# Fitting a nanobody to a CASTOR ACT domain-containing protein

How does a binder grip a surface crowded with lysine and arginine, whose flexible, charged side chains are already comfortable in water? This site on a CASTOR ACT domain-containing protein poses that problem, with a glutamate and a small nonpolar patch alongside. All structures and outcomes here are computed, and none has been measured.

Target: MNPEDLLINAKAYLWKESFAIIKSDKIPNSAFCVIKDKDETTVIIDQNRLKDIPIKESEKNWKIITLDIIFPMDTIGILSKISGCLAEKGIPIMAISAYSRDHFLIRKNDTRRAVRALELIGITVS

Starting nanobody: DVQLVESGGGLVNPGGSLRLSCAASGRTISDYAMGWFRQAPGKEREFVVAIDNDGDTKDAVSLEGRFTISRDNAKNTVYLQINSLRPEDTAVYYCASPNRPYYDVSDDESDYDYWGQGTLVTVSS

Co-folded model of the target and the binder:
Amino acid sequence: MNPEDLLINAKAYLWKESFAIIKSDKIPNSAFCVIKDKDETTVIIDQNRLKDIPIKESEKNWKIITLDIIFPMDTIGILSKISGCLAEKGIPIMAISAYSRDHFLIRKNDTRRAVRALELIGITVS
Amino acid sequence: DVQLVESGGGLVNPGGSLRLSCAASGRTISDYAMGWFRQAPGKEREFVVAIDNDGDTKDAVSLEGRFTISRDNAKNTVYLQINSLRPEDTAVYYCASPNRPYYDVSDDESDYDYWGQGTLVTVSS
């Protein structure tokens, strides 16, 4: 099954919170996502929950759209289709593939355009 | 159904202050961007100020910060504080909101789906 067929009538949701992407050695329990690589720890977290976190660098004003579909782990092309759709509209994204779902970080001022673009390919965003 | 009802307009002297209210029904405004627009006689409607669910605001640069938006979520009401009133501020003031929550502030009236009927502010000359 190709990715377009899986996305027809797919559901996504826009998170209430606005998020920060930070560099920090502290991993808060409320983090949305933590990436520890060889060089640094990146934390993605509600930007209203930054109190008492030692922050080396931060990028605020991100929104998250979650594609609320559980795909088999070996499904091919979902991320490519979504990122391509948004790229055609000039919308930069950061994508995070979790165990069951994909999440897309969008600049806050791109949110309206991102939602409209996803709706054009058949995704219902709530 | 969503309804927005503005109030607080009236006749004021130059240099005075006025606070307009926009009471909402049919939705909880704390999740939505809310905007104020105005239309002076014979002119196109123009952006004044907006607030989003994060509390971030955007205001029209030409208005020099004299217009402040705030919100009282318990009363489901947004406010427009107008200071240092000038005769050119005479207009009908409209409250507006998009049909989707969690959107950013916008100065483009086409991004707003629900509109009140407006409240008239007259600044004596």

Numbering runs sequentially along each chain, without an antibody scheme. In the starting binder, Asp31 of loop CDR1 pairs with target Lys16, while Asp52, Asp54 and Asp56 of CDR2 gather around target Lys108. CDR3 spans the target's helical residues from Lys108 to Glu119 and reaches its strand residues Leu14 and Val125. Each mutant is compared with the reference, the best design so far.

## The CDR3 side chains and CDR2 aspartates

What comes of glutamate in place of Arg100 and glutamine in place of Tyr103? Predicted affinity is far lower, and the binder cannot be placed reliably. Arg100 pairs with target Glu119, which would probably repel a glutamate. Glutamine also offers less nonpolar surface to target Leu14, so either edit may be responsible.

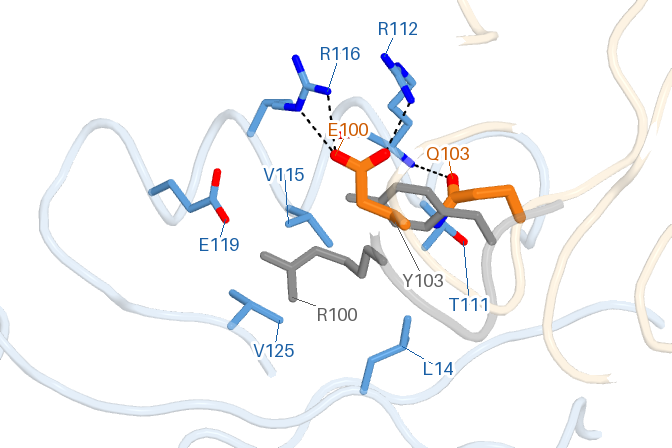
Glutamate at 100 and glutamine at 103, with old side chains gray, new ones orange, and target residues including Leu14 and Glu119 blue. The close-ups each come from a single predicted structure, whose polar contacts are dashed; the description keeps to bonds found in a majority of the models.

How about glutamine in place of Asp54 and asparagine in place of Tyr102? This mutant is predicted to bind more weakly, in an uncertain orientation. Asp54 hydrogen-bonds to target Ser18 and pairs with Lys108, while Tyr102 lies against target Leu14 and Lys16. Both the missing charge and the missing ring could matter.

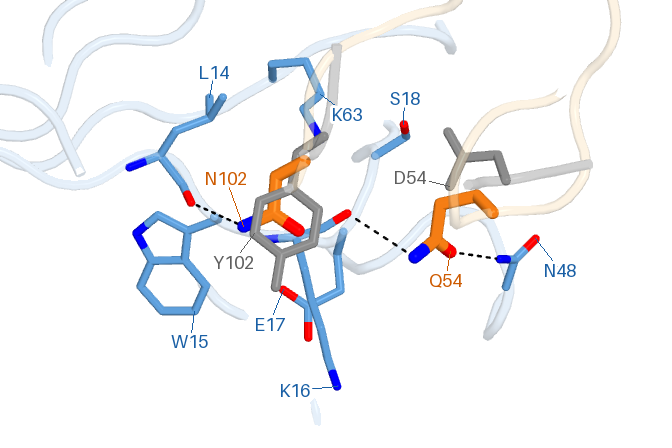
Glutamine at 54 and asparagine at 102, with target Leu14, Lys16 and Ser18.

What follows from glutamate in place of Asp52 and arginine in place of Asp111? The predicted effect is strongly negative, with no dependable geometry. Binder Asp111 forms salt bridges with target Arg112 and Arg116, so arginine plausibly brings repulsion. Lengthening the acid that meets target Lys108 may contribute.

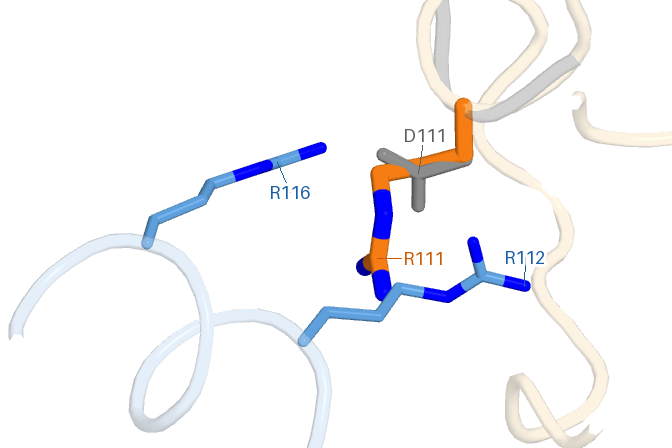
Arginine at binder position 111, laid onto the reference pose, with target Arg112 and Arg116.

What does methionine in place of Tyr103 do? Predicted affinity is lower, and the new contacts are unresolved. The tyrosine rests against target Leu14, Thr111 and Arg112. In this version of the loop, a flexible chain may fill that space less well than a rigid ring.

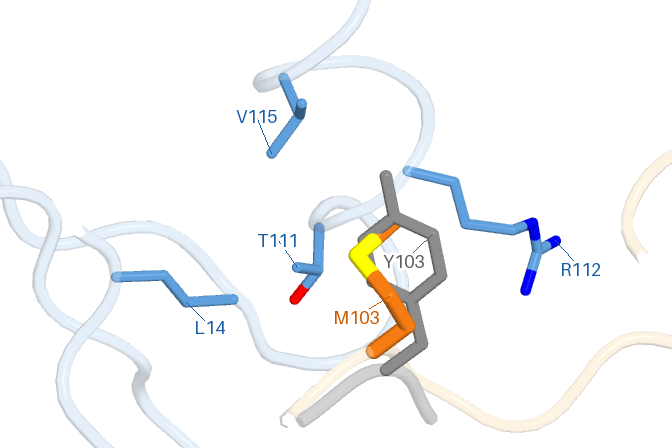
Methionine at 103, with target Leu14, Thr111, Arg112 and Val115.

And aspartate in place of Tyr102, with asparagine in place of Asp104? The pair is predicted to bind much more weakly, and its placement is unclear. One edit removes the ring covering target Leu14 and Lys16; the other neutralizes an acid lying against target Lys108. Their costs cannot be separated.

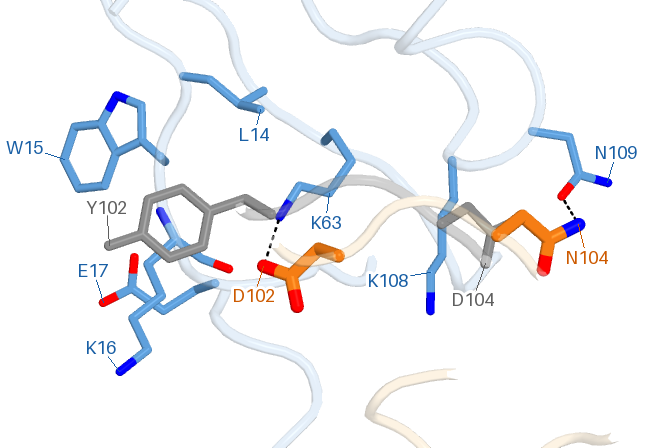
Aspartate at 102 and asparagine at 104, with target Leu14, Lys16 and Lys108.

How does the binder fare with serine in place of both Pro101 and Tyr102? Predicted affinity is much lower, with no trustworthy structure. Pro101 only grazes target Leu14 but may stiffen the loop, and a small serine at 102 probably cannot match tyrosine's packing.

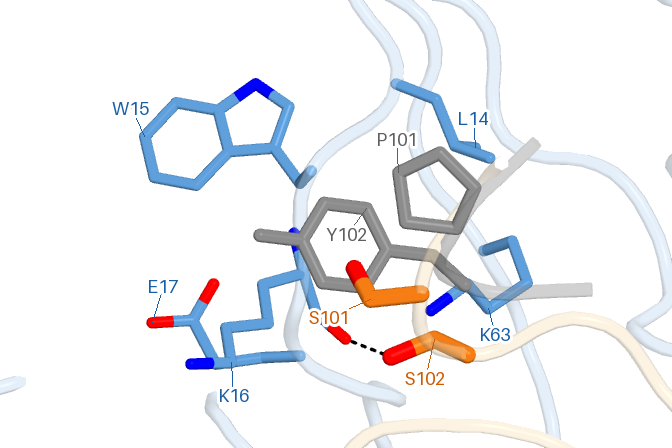
Serines at 101 and 102, with target Leu14 and Lys16.

What happens with proline in place of Asp111? The predicted effect is large and negative, leaving the binding mode undefined. Proline has no charge to offer target Arg112 and Arg116, and its constrained backbone could also distort CDR3.

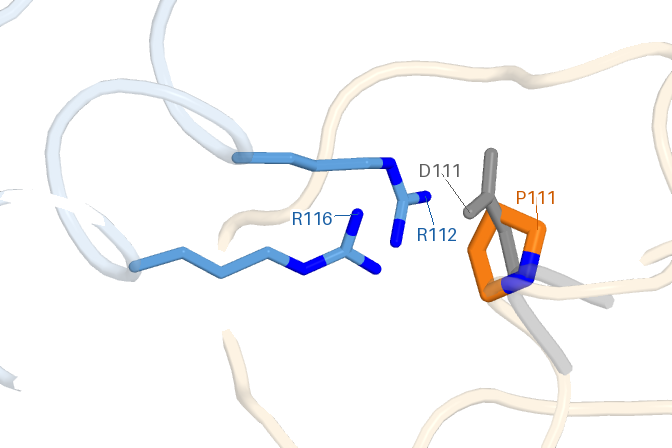
Proline at binder position 111, laid onto the reference pose, with target Arg112 and Arg116.

What about tyrosine in place of Asp56? This mutant is predicted to bind more weakly. Its contacts are uncertain, but a neutral ring cannot keep the salt bridge to target Lys108, and its bulk may fit poorly in CDR2.

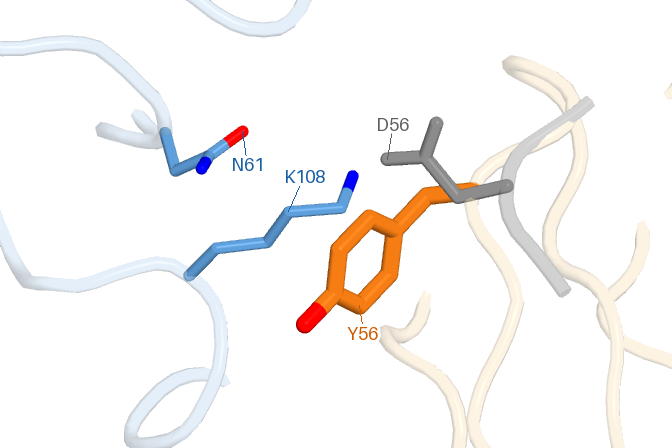
Tyrosine at 56, with target Asn61 and Lys108.

## Around target Leu14, Val115 and Glu119

How does valine in place of Arg100 fare? Predicted affinity is lower, and no clear arrangement emerges. Arginine lies along target Val115, pairs with Glu119 and hydrogen-bonds to the backbone of Val125. Short, nonpolar valine cannot supply those polar contacts and apparently gains too little in return.

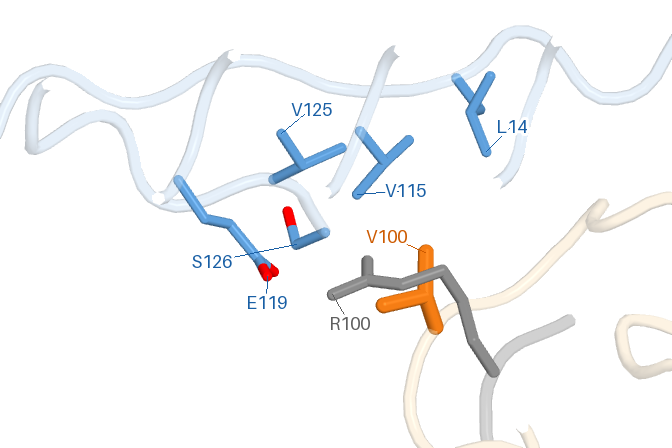
Valine at 100, with target Val115, Glu119 and Val125.

What is the effect of histidine in place of Tyr103? The mutant is predicted to bind far more weakly, without a reliable fit. Histidine keeps a ring, but a smaller, more polar one, which probably suits target Leu14 and the nonpolar parts of Thr111 and Arg112 poorly.

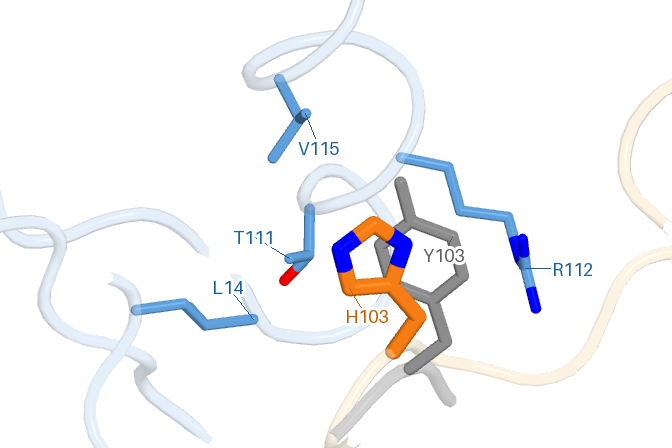
Histidine at 103, with target Leu14, Thr111 and Arg112.

What about asparagine in place of Arg100 with phenylalanine in place of Tyr103? Predicted affinity is essentially unchanged, so the starting design remains the reference. Asn100 merely brushes target Val125, and binder Asp111 loses its bridge to target Arg112. Phe103 keeps tyrosine's contacts and adds target Val115. Better nonpolar packing may offset the polar losses, though neither edit is tested alone.

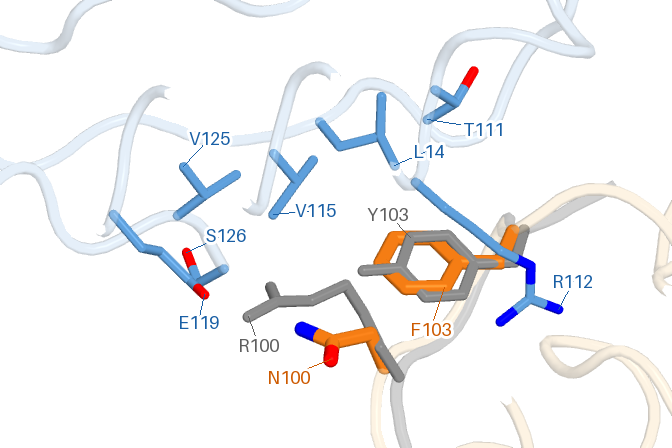
Asparagine at 100 and phenylalanine at 103, with target Leu14, Val115 and Val125.

## Around target Lys108 and Arg112

What comes of alanine in place of Asp52 and glutamine in place of Asp56? The predicted effect is negative, and the complex is poorly defined. Both aspartates pair with target Lys108, so neutralizing them together plausibly reduces CDR2's attraction to it.

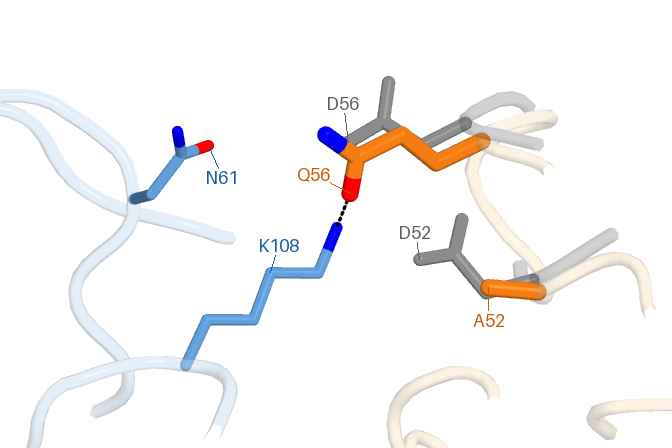
Alanine at 52 and glutamine at 56, with target Asn61 and Lys108.

And glutamine in place of Asp52, with threonine in place of Ser106? Predicted affinity is lower, with the placement again in doubt. Glutamine gives up the charge facing target Lys108, while Ser106 in CDR3 only skims target Arg112. The lost charge is a plausible cause, but threonine's added methyl group cannot be excluded.

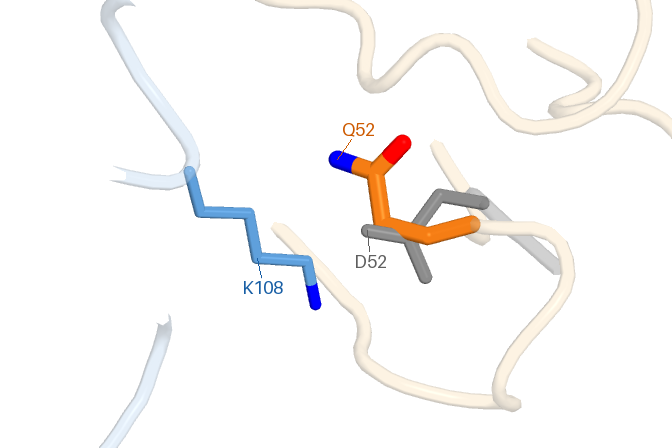
Glutamine at 52, with target Lys108.

What does aspartate in place of Pro98 do? Predicted affinity is far higher, and this mutant becomes the reference. Where the CDR3 proline scarcely reaches target Arg112, aspartate forms a salt bridge. Elsewhere, binder Asn53 gains a hydrogen bond to target Lys108, Tyr102 a backbone hydrogen bond to target Lys63, and Tyr103 contact with target Val115. Binder Asp56 and Asp111 lose their bridges to Lys108 and Arg112, respectively. The benefit probably combines a well-placed charge with a loop freed to settle differently.

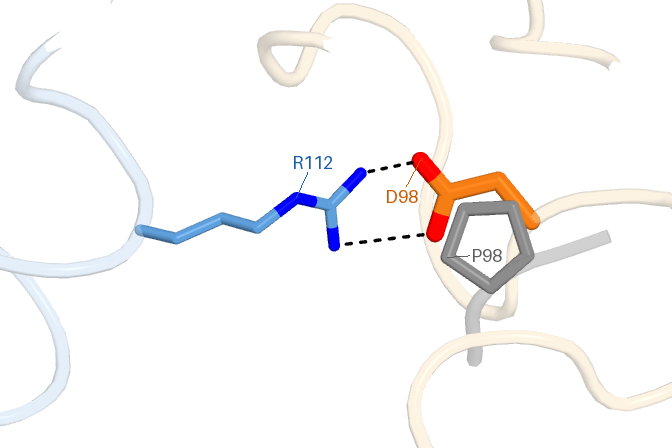
Aspartate at 98, with target Arg112.

With Asp98 carried forward, what follows from asparagine in place of Asp56 and methionine in place of Tyr103? The mutant is predicted to bind more tightly, and both edits enter the reference. Position 56, already without its salt bridge, makes only glancing contact. Met103 gives up target Leu14, keeps Thr111, Arg112 and Val115, and gains a backbone hydrogen bond to Lys108.

Binder Tyr102 shifts its backbone bond from target Lys63 to Lys108, Asp111 regains its bridge to target Arg112, and Asp52 now rests against Lys108 without a salt bridge. Since methionine alone lowers predicted affinity in the starting design, its value seems to depend on Asp98 or Asn56, unless Asn56 itself supplies the gain.

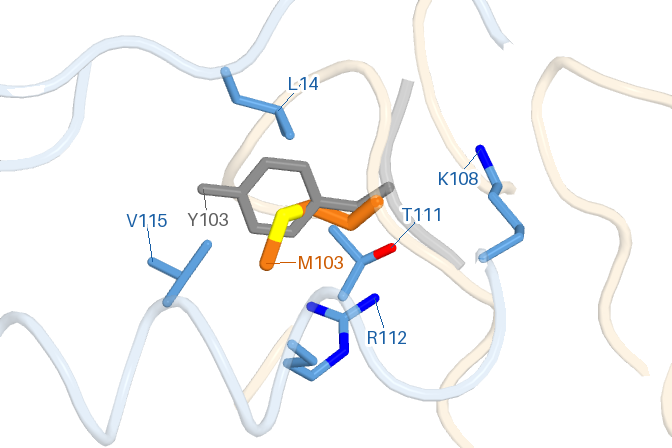
Methionine at 103, with target Lys108, Thr111, Arg112 and Val115.

## CDR3 from position 100 to 103

What happens with isoleucine in place of Pro101 and tyrosine in place of Met103? The predicted effect is strongly negative. Isoleucine, like proline, hardly meets target Leu14. Tyrosine recovers Leu14 but loses the backbone bond to target Lys108. Although binder Asp104 gains packing against target Arg112, Asp111 loses its bridge there, and Arg100 loses its bond to target Val125. Either edit could be displacing the loop.

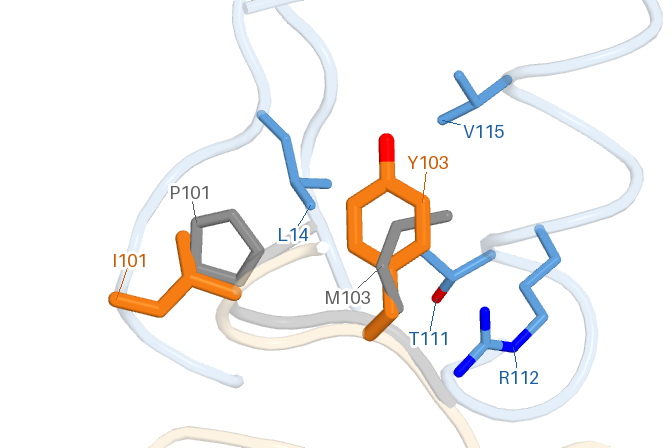
Isoleucine at 101 and tyrosine at 103, with target Leu14, Arg112 and Val115.

How about isoleucine in place of Tyr102? Predicted affinity is lower. Isoleucine keeps the contacts with target Lys16 and Lys108 and adds Leu14, while binder Asp31 gains a bridge to Lys16. Binder Met103 loses its backbone bond to Lys108, but these mixed changes do not clearly explain the result.

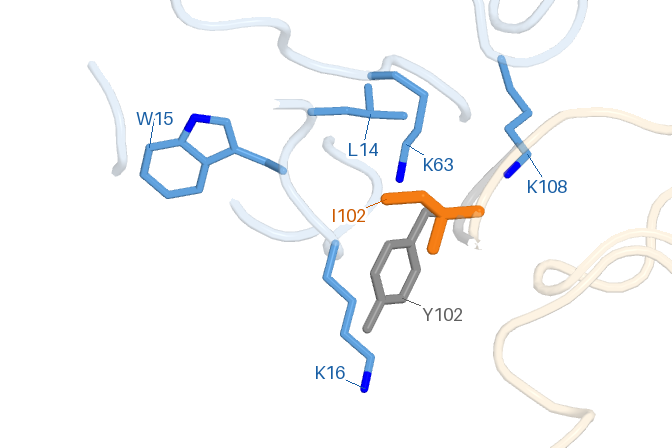
Isoleucine at 102, with target Leu14, Lys16 and Lys108.

What is the effect of tryptophan in place of Arg100? The mutant is predicted to bind more weakly. The ring leans on target Val115 but gives up the salt bridge to Glu119 and the hydrogen bond to Val125. Binder Tyr102 and Met103 also lose their backbone bonds to target Lys108, suggesting that its bulk shifts the loop.

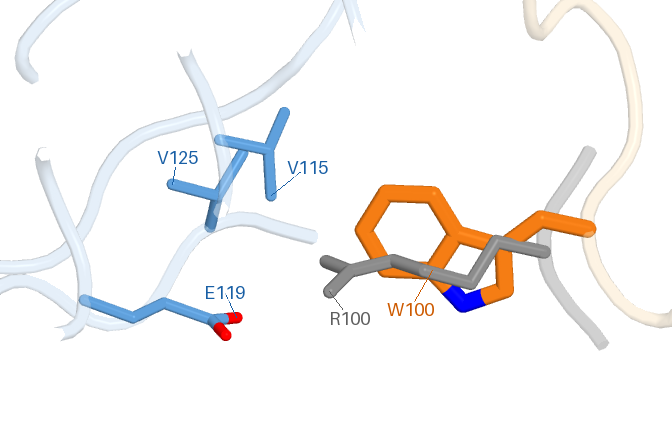
Tryptophan at 100, with target Val115, Glu119 and Val125.

## The whole interface

The best design has asparagine in place of Asp56, aspartate in place of Pro98 and methionine in place of Tyr103. It is predicted to bind far more tightly than the start, with a confidently modelled interface.

Final nanobody: DVQLVESGGGLVNPGGSLRLSCAASGRTISDYAMGWFRQAPGKEREFVVAIDNDGNTKDAVSLEGRFTISRDNAKNTVYLQINSLRPEDTAVYYCASDNRPYMDVSDDESDYDYWGQGTLVTVSS

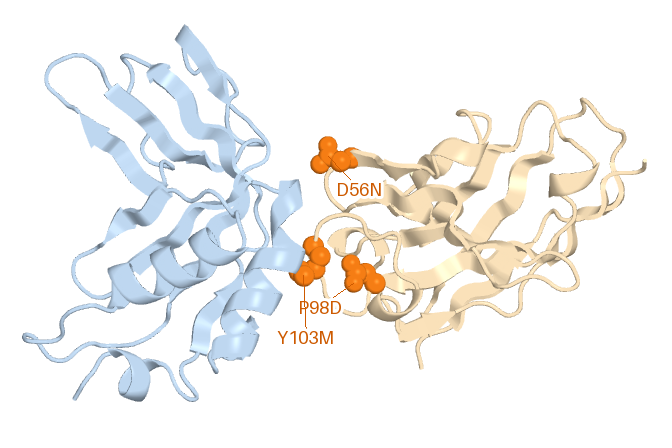
The final complex, with the target pale blue, the binder pale orange and the side chains of Asn56, Asp98 and Met103 as orange spheres.

The predictions favor acids placed to meet the target's basic side chains. Binder Asp98, the clearest single gain, pairs with target Arg112, Asp111 with target Arg112 and Arg116, and Asp54 with target Lys108. Binder Asp52, Asn53 and Asp104 also engage Lys108, though their individual contributions are not isolated. Position 56 can be a small, neutral residue in the final setting.

Along CDR3, the predictions favor arginine at 100 to reach target Glu119 and Val125, proline retained at 101, and tyrosine at 102 against target Lys16. Position 103 calls for a largely nonpolar side chain against target Thr111, Arg112 and Val115: tyrosine or perhaps phenylalanine in the starting loop, methionine alongside Asp98 and Asn56.

They disfavor removing the acid at binder position 111, stripping several charges from CDR2, valine or tryptophan at 100, smaller residues at 102 and histidine at 103. Added nonpolar contact is also a poor predicted trade when it costs the loop its backbone hydrogen bonds to target Lys108.